# An antibody Fv against a pentapeptide repeat protein

The surface this antibody covered, on a bacterial pentapeptide repeat-containing protein, had two parts: a helical patch where leucines sat among polar and charged side chains, and neighbouring loops rich in arginine. Every structure and binding outcome I describe was predicted by computer, and none was measured.

Target sequence: MNRQPQIFTSELYQLLRLGEIEEFNARIASGETINLQGANLRGSDLRGLDADNLDFTDAYFRQADLRGLDLRNCKLEGASIHNAHISGTYFPENISSAEIMMSLQYGTRMRCNK

Starting Fv: VH: QVQLVQSGAEVKKPGASVKVSCKAFGYTFTEALIHWVRQAPGQGLEWVGWIAPILGKTRYAQKFQGRVTMTRDTSISTAYMELSRLRSDDTAVYYCARTTIQTVHPIDSWGQGTMVTVSS VL: DIQMTQSPSSVSASVGDRVTIACQASQYVNNLFNWYQQRPGKAPQLLIYAADELQSGVPSRFSGSGSGTDFTLTINSLQPEDFATYYCQQDLRNISTFGGGTKLEIK

Modelled complex:
Amino acid sequence: MNRQPQIFTSELYQLLRLGEIEEFNARIASGETINLQGANLRGSDLRGLDADNLDFTDAYFRQADLRGLDLRNCKLEGASIHNAHISGTYFPENISSAEIMMSLQYGTRMRCNK
Amino acid sequence: QVQLVQSGAEVKKPGASVKVSCKAFGYTFTEALIHWVRQAPGQGLEWVGWIAPILGKTRYAQKFQGRVTMTRDTSISTAYMELSRLRSDDTAVYYCARTTIQTVHPIDSWGQGTMVTVSS
Amino acid sequence: DIQMTQSPSSVSASVGDRVTIACQASQYVNNLFNWYQQRPGKAPQLLIYAADELQSGVPSRFSGSGSGTDFTLTINSLQPEDFATYYCQQDLRNISTFGGGTKLEIK
């Protein structure tokens, strides 16, 4: 698989990359929007992120810190979590445990059940 | 083509301040970080900090906290590093350098360096 | 700050040799770990990022390995142009630290 992450330049995306999670959450809560489809979040420390209604379709989470996140109300179709830290992470119910484990171990893109 | 052009050499006395500029070319200035890295004569590389030009956010190495200030002027695509209360062991070449917008990507472009000499 | 211990501080080798340079972080840095080459009188250049990924244009004789705290740069079949000083760097949580450097001298 040779798909590369999209390059994102918005202020909101840069806040995620810089670990400014509290400010990111505050801007989203104030009504700002972002499209994170295909986003490169590899190695990012995302702890504390309010992920509700965010679209992470095809996003890259290789070795990201996702511990304690509630991802049940975000889109994760096609996302990869290879070697991510997922202790205490809630995943959407439409992604099987097998898809999560395959992505965690081998970097496959997760598929969602309809 | 990415290019970072720095201000010229500086000679300062102990206790003074120095401000080095770094003008960016060949990319959108607000889409990447600018790092500052120094190298004393005959010594290794030492990270000073970075600035994110879009928001003006900074991070400094602990050693430089309280003595360094990094700023930018986005209208002229220029980053600045100011180091105060200079002492002789601050004598070094100071590089500005760009990282890509991805956190796992390291510095991929460097300025030519600015020699700062601190002497009595 | 994370401390980086790089070894050896210098190495002398012949063209065609295999050279290994080690770097140890004082804390776990995952794979947020990079290698740079600096030729005399020049700014550093990126060789390897994310512990084992070659930067575009870097010859395949360079490779990186390791994760966590122990990292290695390997140069296979050393060439005359590889005379330089090599630095490791970590940037965990956007705080960066360089190793002390390894000067590679060609016999």

H: marks the binder's heavy chain and L: its light chain, and residues without a prefix belong to the target. Numbering is sequential along each chain. Each mutant was made from the best design so far, the incumbent, and compared with it.

## The heavy chain over the helical patch

Adding H:L55Y + H:K57S to the binder was predicted to make binding much weaker. In CDR-H2, H:Leu55 had rested against Glu11 and Leu15, while H:Lys57 lay along Leu15 and Glu20 and formed a salt bridge with Glu23. The mutant could not be placed reliably, so I can only infer that losing a positive charge and reshaping the leucine suited this acidic edge poorly.

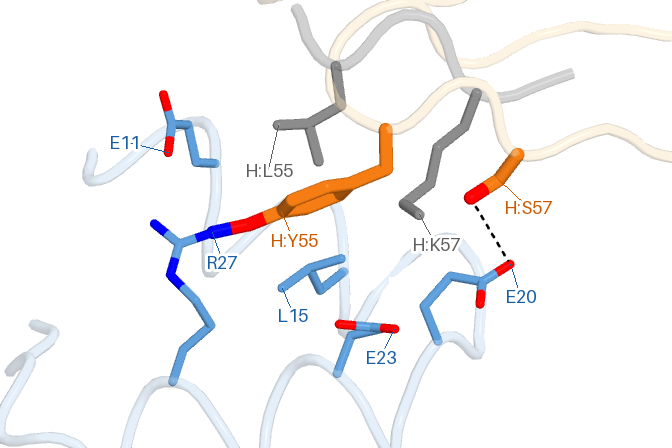
H:L55Y + H:K57S beside Glu11, Leu15, Glu20 and Glu23, with old side chains gray, new ones orange and target residues blue. In every panel, a dashed line is a polar contact in that particular model; only those that persist from model to model count as bonds in the text.

H:L33F + H:V104W was worth a look, because it badly impaired modelled binding. H:Leu33 in CDR-H1 had touched Leu18, and H:Val104 in CDR-H3 had touched Arg42. Again no trustworthy arrangement emerged, though either aromatic ring may have been too large for its site.

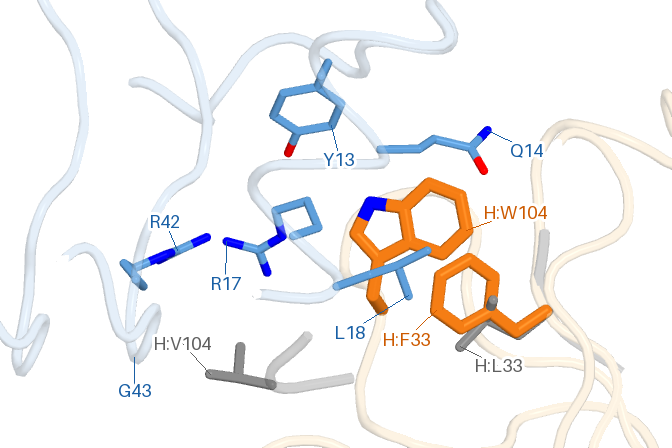
H:L33F + H:V104W laid onto the earlier design's pose, near Arg17, Leu18 and Arg42.

## CDR-H3 and CDR-L1

Relative to the incumbent, H:P106E + L:N31M made a far better predicted binder, and both mutations were carried forward. H:Pro106 had made no lasting contact, whereas the glutamate formed a salt bridge with Arg42, and neighbouring H:His105 gained a hydrogen bond to the Gly43 backbone. L:Met31 still leaned on Gln63 but gave up the asparagine's hydrogen bond, and L:Arg93 lost its salt bridge with Asp45. The new charge pair is my favored explanation, although the two mutations were never separated.

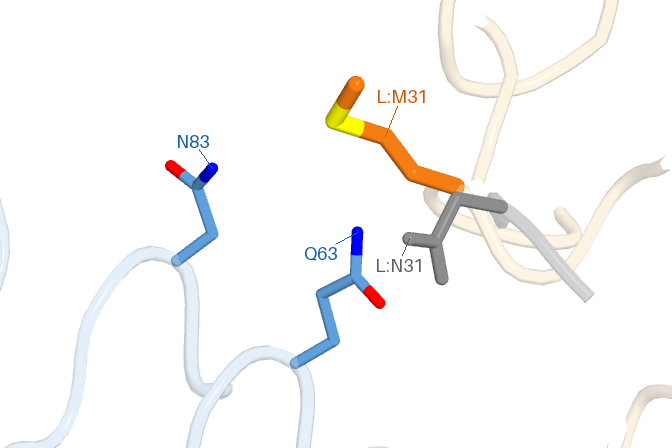
L:N31M beside Gln63 and Asn83.

Taken as a pair, H:I101W + H:T103N appeared to favor computed binding strongly, and this mutant became the incumbent. H:Ile101 had lain against Tyr13, Gln14 and Arg17. The tryptophan spread across Phe8, Gln14, Arg17 and Leu18, and its backbone added a hydrogen bond to Tyr13. H:Asn103 only grazed Arg17 and Asn40, losing the bond from the threonine's backbone to Arg42. Burying more nonpolar surface may have helped, but either mutation could have been responsible.

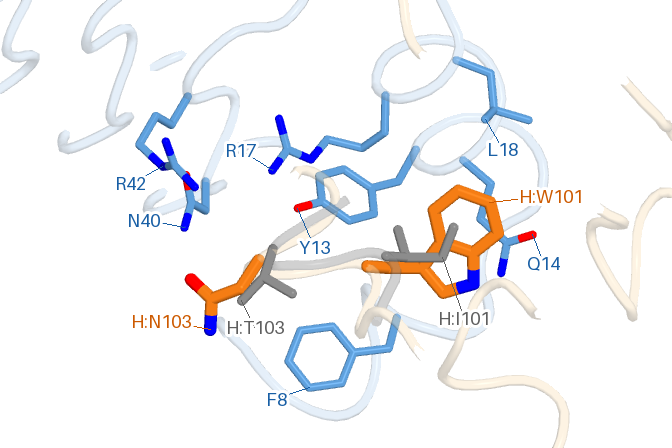
H:I101W + H:T103N among Phe8, Tyr13, Gln14, Arg17, Leu18, Asn40 and Arg42.

## CDR-H2 and the residues facing the target's loops

Here's my read on H:R59I + L:N30T: probably a large loss in predicted affinity. H:Arg59 had paired with Glu20 and hydrogen-bonded to the Leu18 backbone, while L:Asn30 had bonded to the Gln63 backbone and touched His85. Neither branched replacement kept a steady hold on the target, so polar links were lost from both chains.

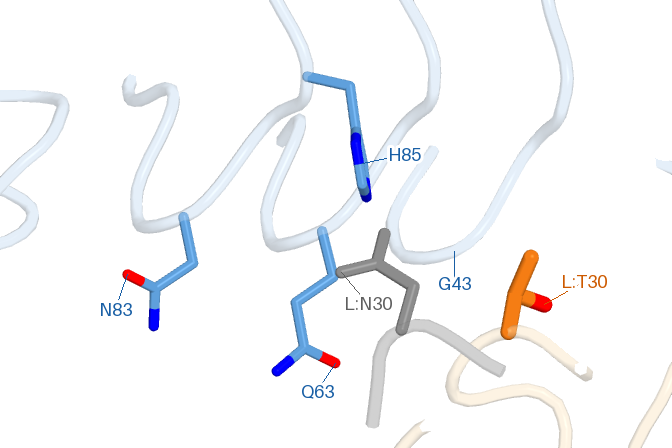
L:N30T near Gly43, Gln63, Asn83 and His85.

Flagging H:I54L + H:W101M: it was modelled as tighter than the incumbent, which it replaced. H:Ile54 had touched Thr9 and Glu11, and the leucine touched Glu11 and Gln14. H:Met101 let go of Phe8 but stayed against Gln14 and Leu18, its backbone still bonded to Arg17, and H:Gln102 regained a hydrogen bond to Tyr13. Perhaps a slimmer, flexible side chain let the loop settle, though the leucine may have mattered as much.

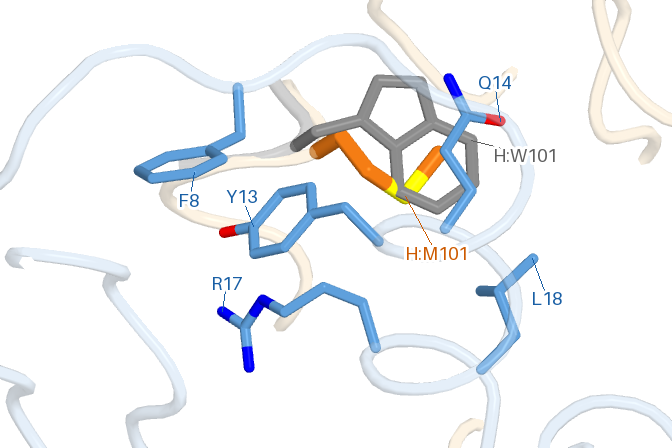
H:W101M beside Phe8, Tyr13, Gln14, Arg17 and Leu18.

Adding H:L54I + L:Y49D was expected to weaken binding. Back as isoleucine, H:Ile54 kept Glu11 but lost Gln14. Neither L:Tyr49 nor L:Asp49, in the framework, held a regular target contact, yet the salt bridge from H:Glu106 to Arg42 disappeared, as did the packing of H:His105 there. An indirect disturbance of CDR-H3 was therefore also plausible.

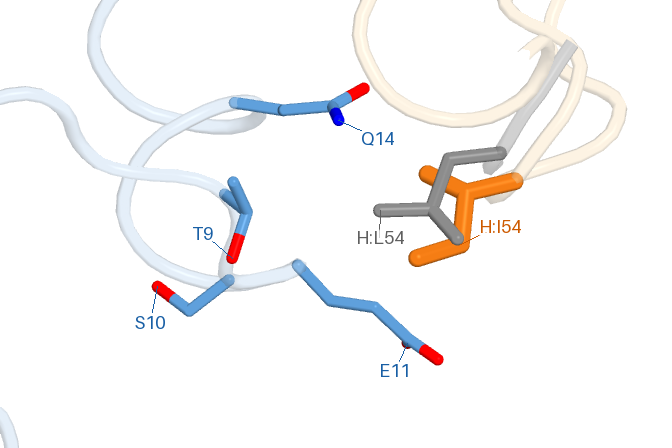
H:L54I beside Thr9, Ser10, Glu11 and Gln14.

H:R59A + L:A50S deserved a look, because it hardly moved predicted binding, and the incumbent stayed. H:Ala59 surrendered the arginine's links to Glu20 and Leu18. In CDR-L2, L:Ser50 hydrogen-bonded to Arg42, which L:Ala50 had only brushed. Either that bond repaid the loss or H:Arg59 was dispensable, which would cast suspicion on L:N30T in the earlier pair.

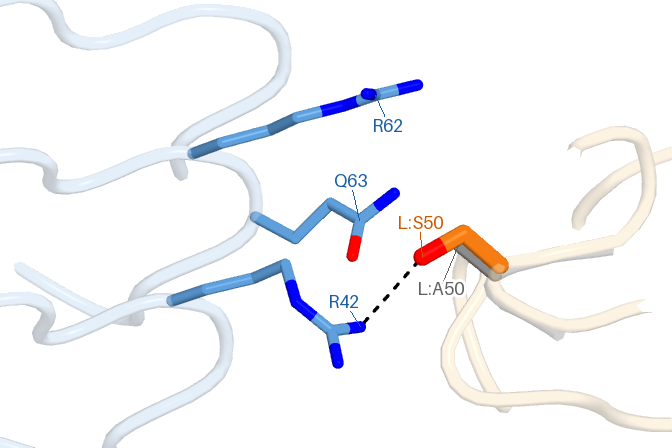
L:A50S near Arg42, Arg62 and Gln63.

Relative to the incumbent, H:W50I + H:H105S made a poorer binder in the predictions. H:Trp50 had covered Leu18, and H:His105 had nestled against Arg42 and Gly43, hydrogen-bonding to their backbones. Both smaller replacements fell out of contact, presumably for lack of reach, and H:Met101 also came away from Leu18.

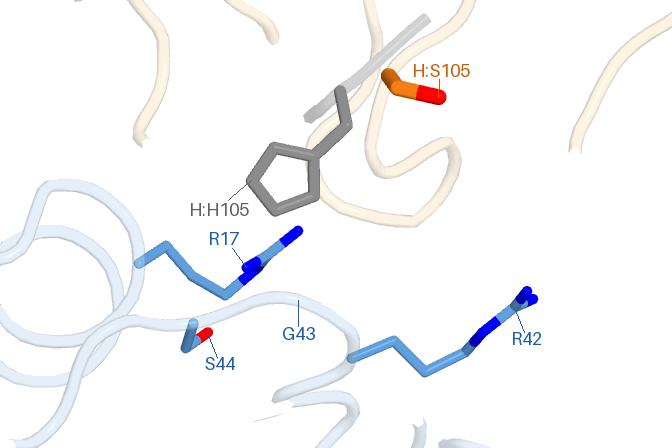
H:H105S near Arg17, Arg42, Gly43 and Ser44.

## Around Arg17, Arg42 and Gln63

Taken together, H:M101V + L:M31K appeared neutral for computed binding and was not kept. H:Val101 lost Leu18 but lay against Tyr13, Gln14 and Arg17, preserving its backbone bond to Arg17. L:Lys31 exchanged packing against Gln63 for a hydrogen bond from its backbone to Arg42. These looked like even trades.

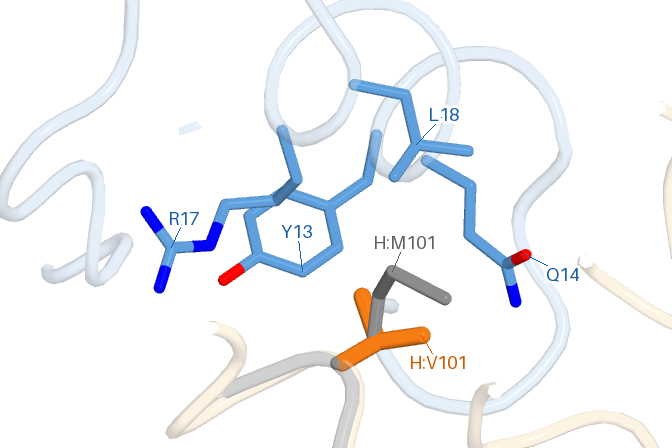
H:M101V beside Tyr13, Gln14, Arg17 and Leu18.

My read on H:M101I + L:M31K: probably no real difference in modelled affinity, so the incumbent remained. H:Ile101 made the same contacts as the valine, and this time L:Lys31 rested on Gln63 as the methionine had. I inferred that the heavy-chain site accepted several nonpolar shapes, and that lysine's long hydrocarbon stem could stand in for methionine.

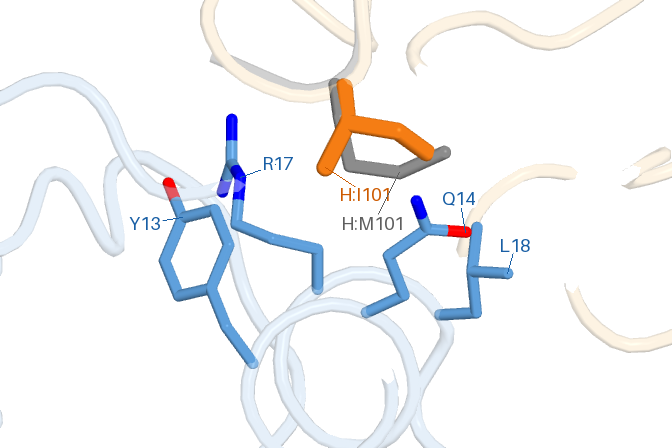
H:M101I beside Tyr13, Gln14, Arg17 and Leu18.

Flagging H:H105D + L:N30H: it was predicted to be far looser than the incumbent. H:Asp105 formed a salt bridge with Arg42 but lost the histidine's packing and backbone bonds at Arg42 and Gly43. L:His30 still bonded to His85, though no longer to the Gln63 backbone. A new charge pair apparently could not make up for losing hold of the target's main chain.

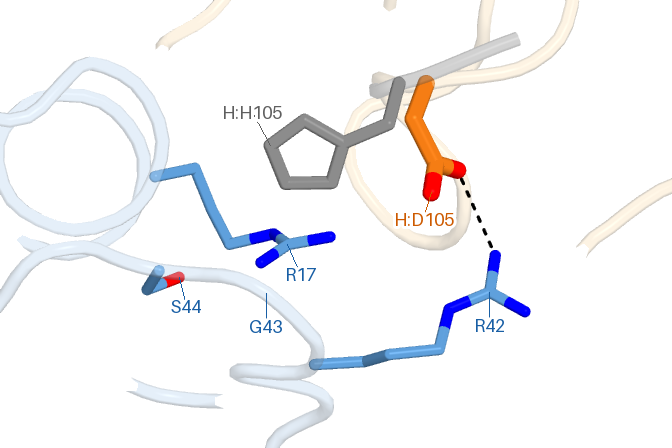
H:H105D near Arg17, Arg42, Gly43 and Ser44.

Adding H:M101S + L:I95L was computed to make binding weaker. H:Ser101 kept Gln14 and its backbone bond to Arg17, and gained hydrogen bonds to Tyr13 and the Phe8 backbone, but it no longer reached Leu18. Neither L:Ile95 nor L:Leu95 in CDR-L3 engaged the target steadily. Since valine and isoleucine had also missed Leu18 without evident cost, I suspected serine's small size and polarity, without ruling out the light-chain mutation.

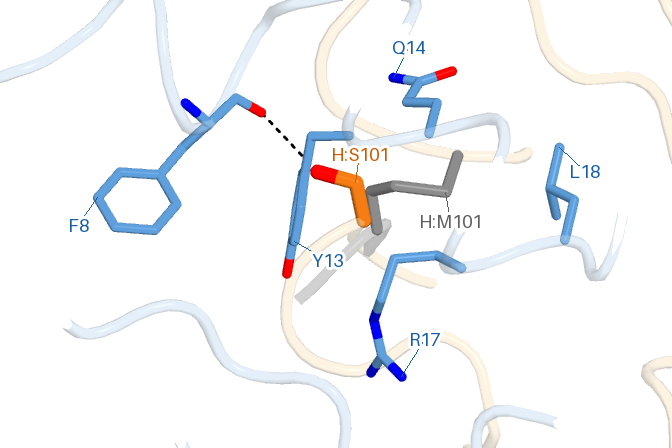
H:M101S among Phe8, Tyr13, Gln14, Arg17 and Leu18.

## CDR-H1 at Leu18 and Gln14

H:L33F + H:A52V merited a look, because it sharply impaired predicted binding. H:Phe33 touched Leu18 as the leucine had, and H:Val52 pressed on it where the alanine had only skimmed it. Meanwhile H:Gln102 lost its bond to Tyr13, and H:His105 came off Arg42. Extra bulk around Leu18 may have displaced CDR-H3, which would fit the earlier result with H:L33F.

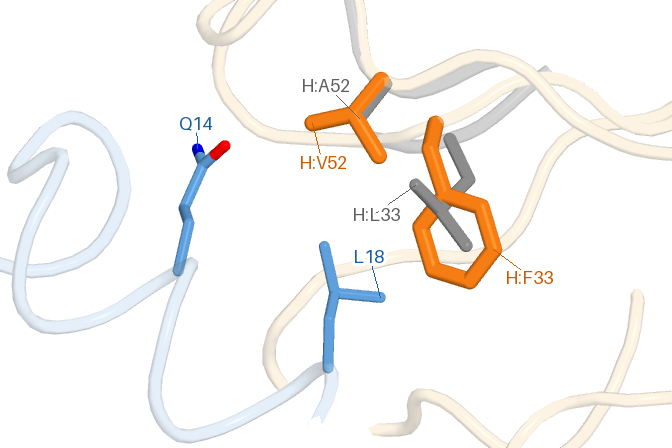
H:L33F + H:A52V beside Gln14 and Leu18.

Relative to the incumbent, H:L33D + L:N30Y made a much poorer modelled binder. H:Asp33 left Leu18 for a salt bridge with Arg17, while the backbones of H:Thr30 and H:Met101 lost their bonds to Gln14 and Arg17, respectively. L:Tyr30 lay against His85 without the asparagine's hydrogen bonds to His85 and Gln63. Placing a charge beside a leucine was a likely cost, and so was losing that asparagine.

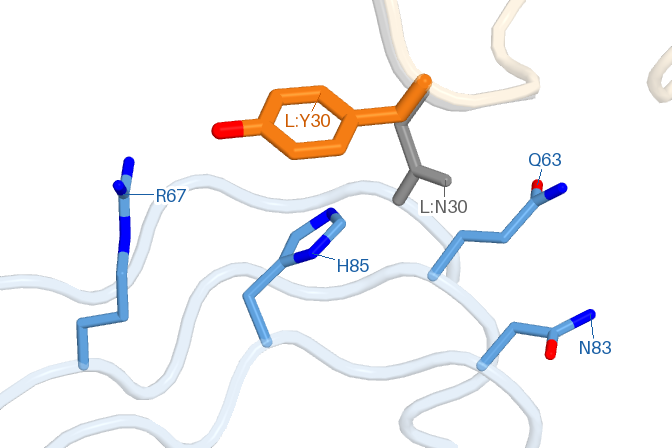
L:N30Y near Gln63, Arg67, Asn83 and His85.

Taken as a pair, H:T30V + H:E31D appeared neutral for predicted binding and was not carried forward. H:Val30 bonded to Gln14 through its backbone, just as the threonine had, and H:Asp31 touched Thr9 like the glutamate. Neither contact seemed to depend on the exact side chain.

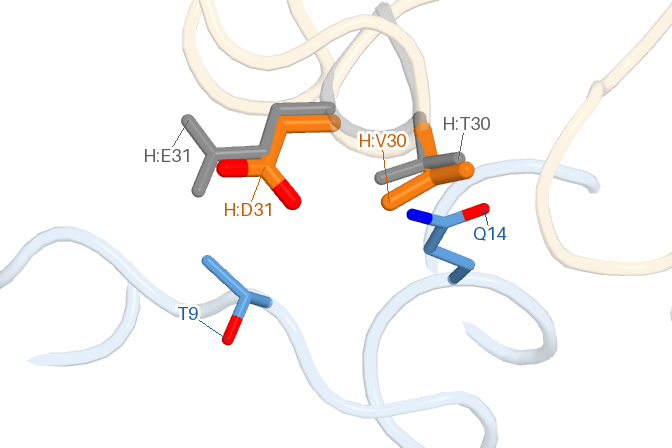
H:T30V + H:E31D beside Thr9 and Gln14.

## The whole interface

The best design overall came from the H:I54L + H:W101M mutant. It differed from the start by H:I54L + H:I101M + H:T103N + H:P106E + L:N31M and was predicted to bind far better, with a confidently modelled interface.

Final Fv: VH: QVQLVQSGAEVKKPGASVKVSCKAFGYTFTEALIHWVRQAPGQGLEWVGWIAPLLGKTRYAQKFQGRVTMTRDTSISTAYMELSRLRSDDTAVYYCARTTMQNVHEIDSWGQGTMVTVSS VL: DIQMTQSPSSVSASVGDRVTIACQASQYVNMLFNWYQQRPGKAPQLLIYAADELQSGVPSRFSGSGSGTDFTLTINSLQPEDFATYYCQQDLRNISTFGGGTKLEIK

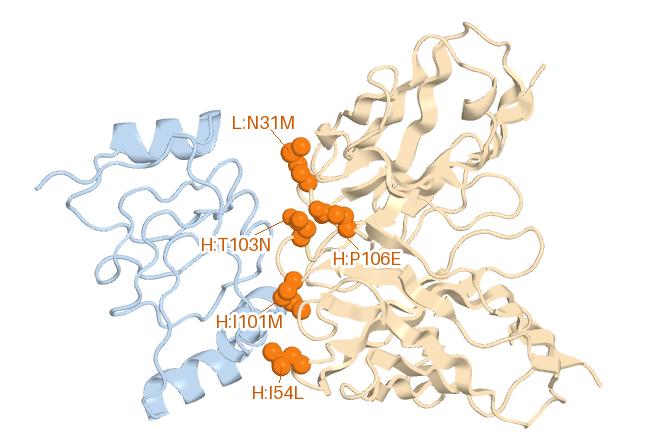
The final complex, with the target pale blue, the binder pale orange and side chains that differ from the start as orange spheres.

So what did this target want? Mutations always came in pairs, so claims about single positions remain inferences. On the helical patch, the predictions favored well-fitted nonpolar side chains: H:Leu33 and H:Trp50 on Leu18 with a small H:Ala52 beside them, and H:Leu54 and H:Leu55 along Glu11 and Gln14. H:Met101 suited this patch too, with valine or isoleucine tolerated, and positive H:Lys57 met Glu23 at its edge.

On the target's loops, they favored acidic H:Glu106 opposite Arg42, along with side chains that hydrogen-bonded to the main chain: H:His105 at Arg42 and Gly43, and L:Asn30 at Gln63. H:Thr30, H:Glu31 and L:Met31 left room for variation. The predictions argued against crowding Leu18, putting a charge in place of H:Leu33, shrinking H:Met101 to serine, or giving up those main-chain bonds, even for a salt bridge.